The target is bacterial aspartate 1-decarboxylase.

Target sequence: MLRCFLRAKIHRAMLTGADRDYIGSISIDPALLRAADIAPFEQVDVYNVDNGERLTTYAIEGKPGEICLNGAAACKGEPGQRVIIAAYAYLTPEDVPALAPRVVICGPGNVMIAPQ

Starting minibinder: NREEERERWVREQIEEMREAGFTKEQIIEEVRQHADIMVKYEPSVKELFSTAEELFELFLEILKEQ

Backbone model:
Amino acid sequence: MLRCFLRAKIHRAMLTGADRDYIGSISIDPALLRAADIAPFEQVDVYNVDNGERLTTYAIEGKPGEICLNGAAACKGEPGQRVIIAAYAYLTPEDVPALAPRVVICGPGNVMIAPQ
Amino acid sequence: NREEERERWVREQIEEMREAGFTKEQIIEEVRQHADIMVKYEPSVKELFSTAEELFELFLEILKEQ
Repeated sequence: MLRCFLRAKIHRAMLTGADRDYIGSISIDPALLRAADIAPFEQVDVYNVDNGERLTTYAIEGKPGEICLNGAAACKGEPGQRVIIAAYAYLTPEDVPALAPRVVICGPGNVMIAPQ
Repeated sequence: NREEERERWVREQIEEMREAGFTKEQIIEEVRQHADIMVKYEPSVKELFSTAEELFELFLEILKEQ
């Protein structure tokens, strides 16, 4: 039996853009992706702290400091708002004890201030 | 006054980054890369600074004191 667990979280990331004309995704600073161990095209949930919106999409590499909602996701936020980006994993019972969620915290301008 | 508020904000950011383990050189590089985004989008920064250069130069000035 597989159970779903939080694997990684990028906390309080600041949106830098919303691009309705691009393919649906979220563009994320490569340094934040690396610190959270989130791969390009990996499914993520995005929770907008400022407006309460939630969406499921996939990650792609952006520019340094960039957090951009692309495609239909662009309707869920605007630049300057804060989001939580969460990745989940399905684990067997044998793998659960080894789970160590990676939490990355963003400061001003999406500078990474607490890699885990 | 605004200049005091700018300096206070910058000192707080430097302190937070040092607590996170950044060296002086790492702080300079992170601010260089992110200053445009801070001034353009960060609500707290937009009230204090008009340009990325203005922000970055204050970081450099305060870091020199240390």

Every structure and every effect on binding here is a computed prediction, not a measurement.

The first candidate makes two substitutions in the binder, Glu30Gln and Glu42Asn. Glu30 rests on target Val111, while Glu42, in a loop, touches target Met14 and Pro108, forms a salt bridge with Arg82 and hydrogen-bonds to the Gly109 backbone. With this pair, predicted binding weakens sharply. No reliable pose emerges; losing the salt bridge may contribute.

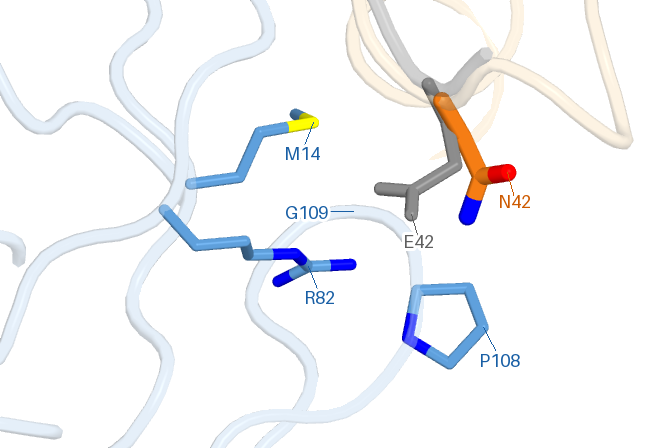
Glu42Asn on the earlier pose near target Met14 and Arg82, with the old side chain gray, the new orange and the target blue. Throughout, dashed lines are the polar contacts of just the one model drawn; some don't hold up in repeat predictions, and the text doesn't count them.

Next come Ala20Tyr, His34Gly and Ile37Val. The old residues touch target Ile113, Val111 and Gly65, respectively, and His34 also hydrogen-bonds to the target's Gly109 backbone. For this variant, the computed strength of binding shrinks greatly. Its placement is too uncertain to single out a cause.

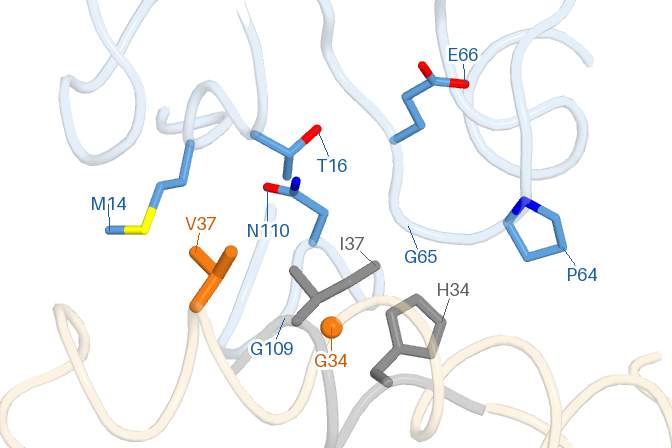
Ile37Val and His34Gly near target Gly65 and Gly109.

Glu16Ser, Tyr41Arg and Glu42Ser alter Glu42 again, along with Glu16, which touches target Ile113, and Tyr41, which meets target Met14, Thr16 and Pro79 and hydrogen-bonds to the Thr16 backbone. Relative to the start, the trio is predicted to strongly disfavor complex formation. No dependable pose remains, perhaps because several anchors change together.

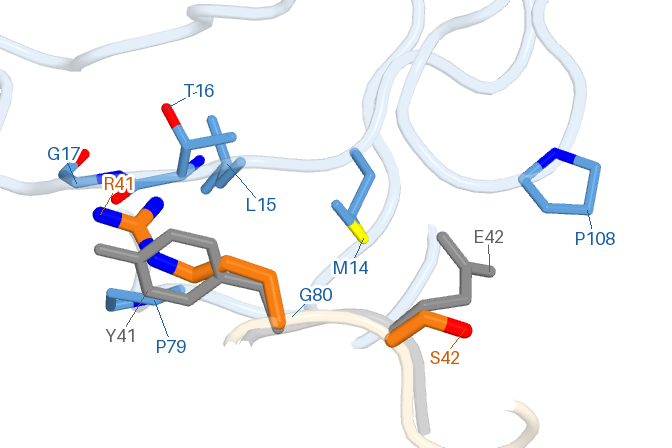
Tyr41Arg and Glu42Ser on the earlier pose, near target Met14 and Thr16.

Gln13Phe, Glu30Leu and Met38Tyr replace residues that respectively graze target Pro108, touch Val111, and lie against Pro108 and Gly109. This binder is expected to bind far less avidly than the start. Without a trustworthy pose, contacts cannot explain why.

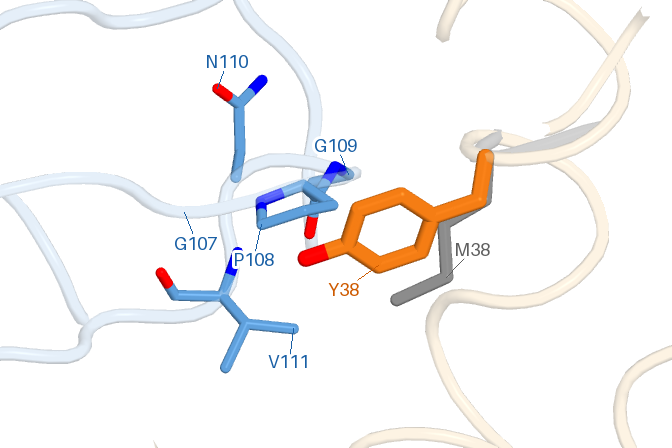
Met38Tyr on the earlier pose, near target Pro108 and Gly109.

Phe22Leu, Glu30Val and His34Gly change three residues that all touch target Val111. They render the modelled binder stickier, making it the best design so far. The pose shifts: Leu22 meets target Ile113 and Gln116, Val30 covers target Val111 and Ile113, and Gly34 only skims the surface. Binder Met17 and Gln33 gain contacts, while Trp9, Glu16 and Met38 lose some. Plausibly, valine suits this hydrophobic strand better than glutamate, and glycine lets the helix settle differently.

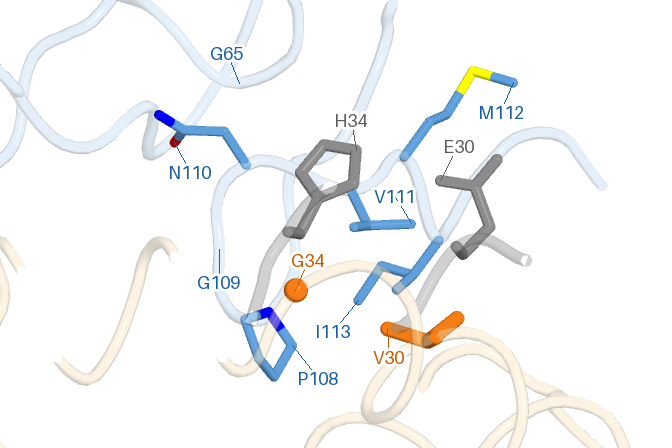
His34Gly and Glu30Val near target Gly109, Val111 and Ile113.

On this new background come Leu22His, Gln26Ser and Tyr41Thr. Leu22 touches target Ile113 and Gln116, Gln26 brushes that same Gln116, and Tyr41 lies on target Met14 and Thr16. With these substitutions, predicted binding weakens greatly. The pose is uncertain, possibly because hydrophobic packing suffers at two separate patches.

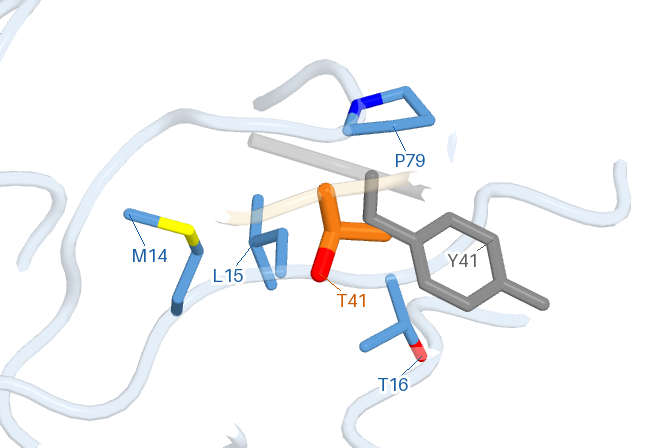
Tyr41Thr near target Met14, Thr16 and Pro79.

Leu22Phe and Met38Leu change the residues lying on target Ile113 and Pro108, respectively. For this variant, the modelled strength of binding shrinks sharply. No convincing pose results. The shifted interface may no longer accommodate phenylalanine, or branched leucine may fit worse than flexible methionine.

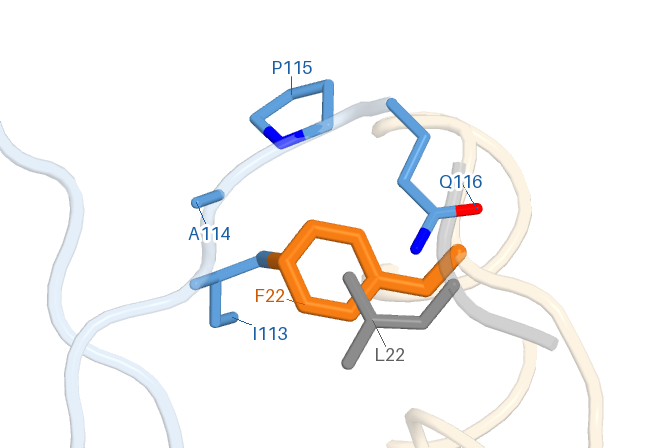
Leu22Phe near target Ile113 and Gln116.

Tyr41Leu alone replaces the ring on the second helix that covers target Met14 and Thr16. Relative to the best design so far, it is predicted to strongly disfavor complex formation. Leu41 keeps the contact with target Thr16 but loses Met14, suggesting that hydrophobicity is insufficient without a ring's reach and flat face.

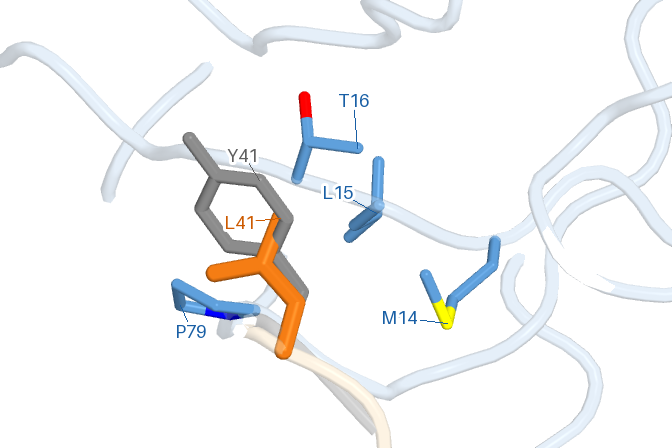
Tyr41Leu near target Met14 and Thr16.

The next candidate combines Glu16Lys, Leu22Ala and Val30Ile. Glu16 now forms a salt bridge with target Arg12, while Leu22 and Val30 share target Ile113. This binder is expected to bind less avidly than the best design so far. Ile30 keeps valine's partners, but Lys16 has no stable contact and Ala22 hardly reaches target Ile113. The lost charge pairing and thinner packing are the likelier causes.

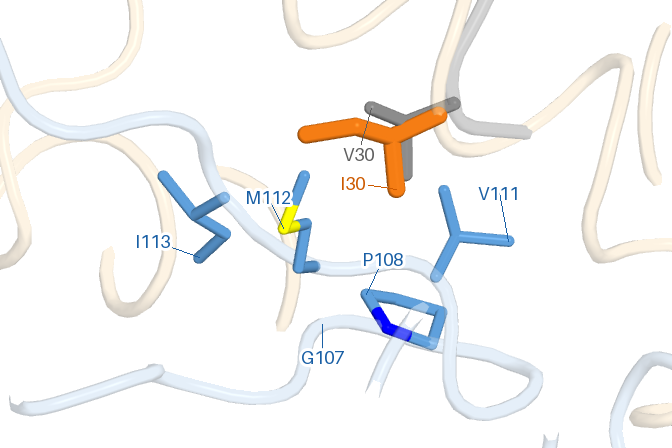
Val30Ile near target Val111 and Ile113.

Glu65Gln changes a fourth-helix residue with no lasting target contact. It renders the modelled binder about as sticky as before and is not carried forward. Gln65 also stays clear of the target, which probably explains the indifference.

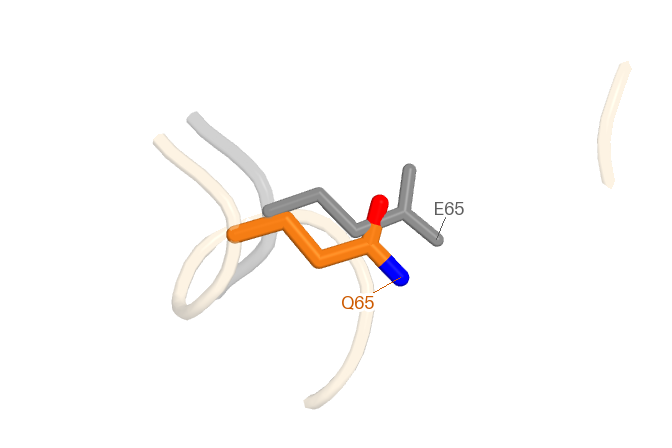
Glu65Gln, with no target residue close enough to draw.

Ile37Val and Ser44Arg follow. Ile37 touches target Gly65 and Gly109, whereas Ser44, on the third helix, has no regular partner. With this pair, predicted binding improves, and both are kept. Val37 retains only target Gly109 and Arg44 makes no stable contact, so the contacts leave the gain unexplained.

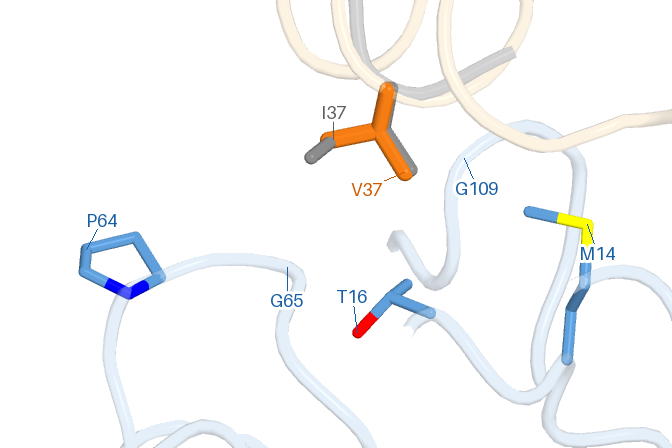
Ile37Val near target Gly65 and Gly109.

Ala20Tyr enlarges a first-helix residue resting on target Ile113. For this variant, the computed strength of binding grows, and it becomes the best design so far. Tyr20 spans target Ile105, Ile113 and Ala114, probably burying more hydrophobic surface. All three substitutions from the second candidate are now present, so their value evidently depends on the surrounding sequence.

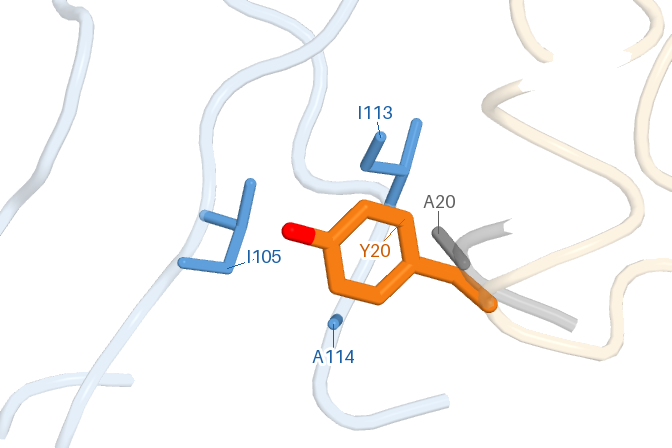
Ala20Tyr near target Ile105, Ile113 and Ala114.

Glu16Val, Leu22His and Glu42Trp replace, respectively, partners of target Arg12, of Ile113 and Gln116, and of Met14. Relative to the best design so far, they are predicted to strongly disfavor complex formation. Yet contacts abound: Val16 touches target Arg12, His22 keeps target Ile113 and hydrogen-bonds to Gln116, and Trp42 covers target Met14, Pro108 and Gly109. The added contacts may not repay the loss of the salt bridge or of leucine's nonpolar surface.

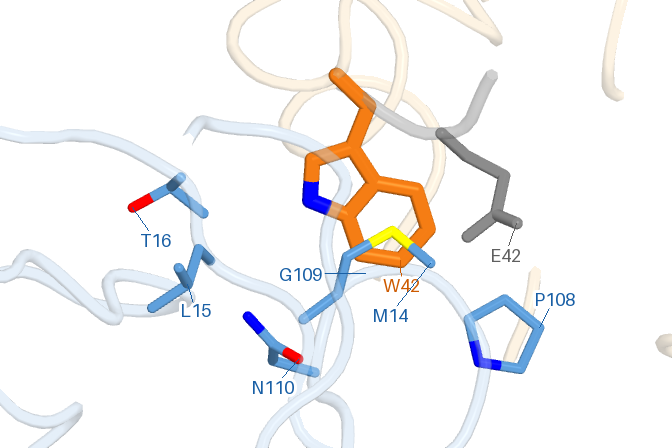
Glu42Trp near target Met14, Pro108 and Gly109.

Leu22Tyr and Gly34Leu add bulk where Leu22 meets target Ile113 and Gln116 and where Gly34 skims target Pro108, Gly109 and Val111. This binder is expected to bind far less avidly than the best design so far. It cannot be placed reliably, though crowding at either position is plausible.

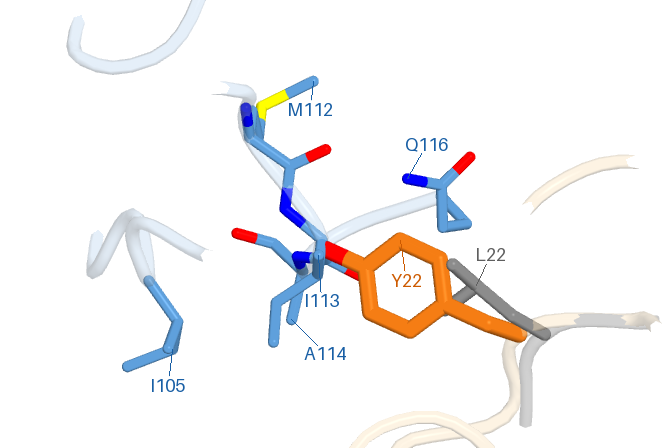
Leu22Tyr on the earlier pose, near target Ile113 and Gln116.

Val37Leu changes the residue on target Gly109, and Tyr41Phe the one on target Met14 and Thr16. Together they leave the modelled binder about equally sticky, and neither is kept. Leu37 adds target Gly65, while Phe41 holds both of tyrosine's partners and adds target Pro79. Set beside Tyr41Leu, this suggests that the ring matters more than the hydroxyl.

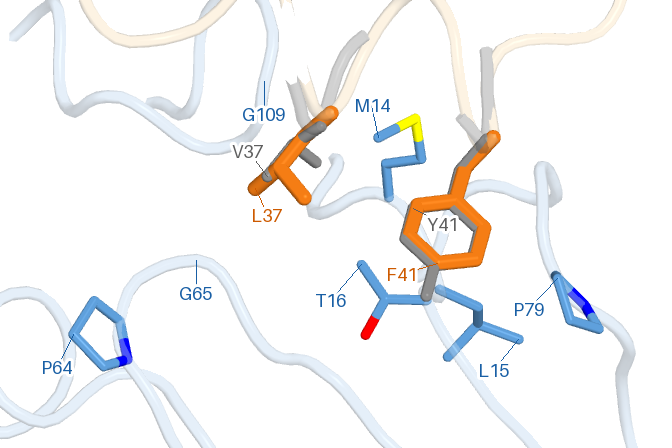
Tyr41Phe and Val37Leu near target Met14, Thr16, Gly65 and Pro79.

Gly34Ser and Tyr41Arg replace the glycine skimming target Val111 and the ring over target Met14 and Thr16. With these, predicted binding weakens greatly. Ser34 presses on target Val111, Arg41 keeps only target Thr16, and binder Leu22 and Gln33 lose contacts. Losing target Met14 echoes Tyr41Leu, although serine may also nudge the helix.

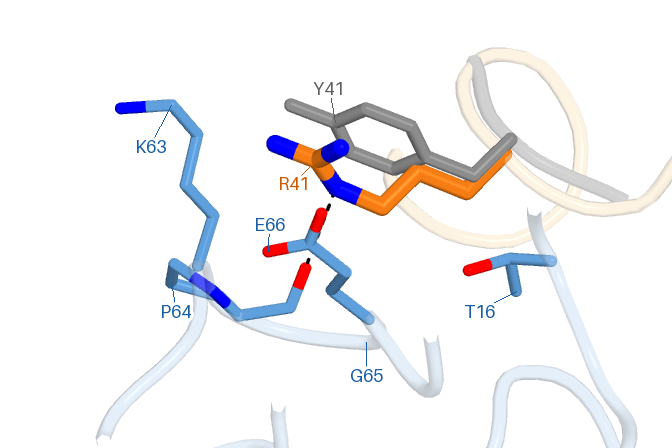
Tyr41Arg near target Thr16 and Gly65, with the old binder laid onto the new pose.

The best design overall carries Ala20Tyr, Phe22Leu, Glu30Val, His34Gly, Ile37Val and Ser44Arg. Its interface is confidently modelled, and it is predicted to bind far better than the start.

Final sequence: NREEERERWVREQIEEMREYGLTKEQIIEVVRQGADVMVKYEPRVKELFSTAEELFELFLEILKEQ

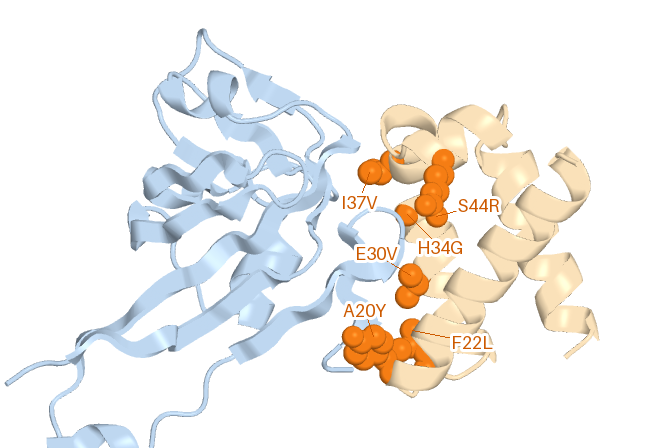
The final complex, with the target pale blue, the binder pale orange and the substituted side chains as orange spheres.

The predictions favor a binder that covers the target's hydrophobic strand residues Ile105, Pro108, Val111 and Ile113. On the binder, that means tyrosine at 20, the only gain isolated by a single substitution, with leucine at 22 and valine at 30, supported by Met17, Gln33 and Met38. Glycine at 34 and a modest aliphatic side chain at 37 appear to suit the close approach to target Gly109. Target Met14 and Thr16 call for an aromatic ring at binder position 41, with Glu42 alongside, while binder Glu16 supplies a negative charge opposite target Arg12.

The predictions most directly discourage giving up the ring at 41. Candidates that replace Leu22, enlarge Gly34 or remove the acids at 16 and 42 also fare poorly, though those warnings all come from combined substitutions.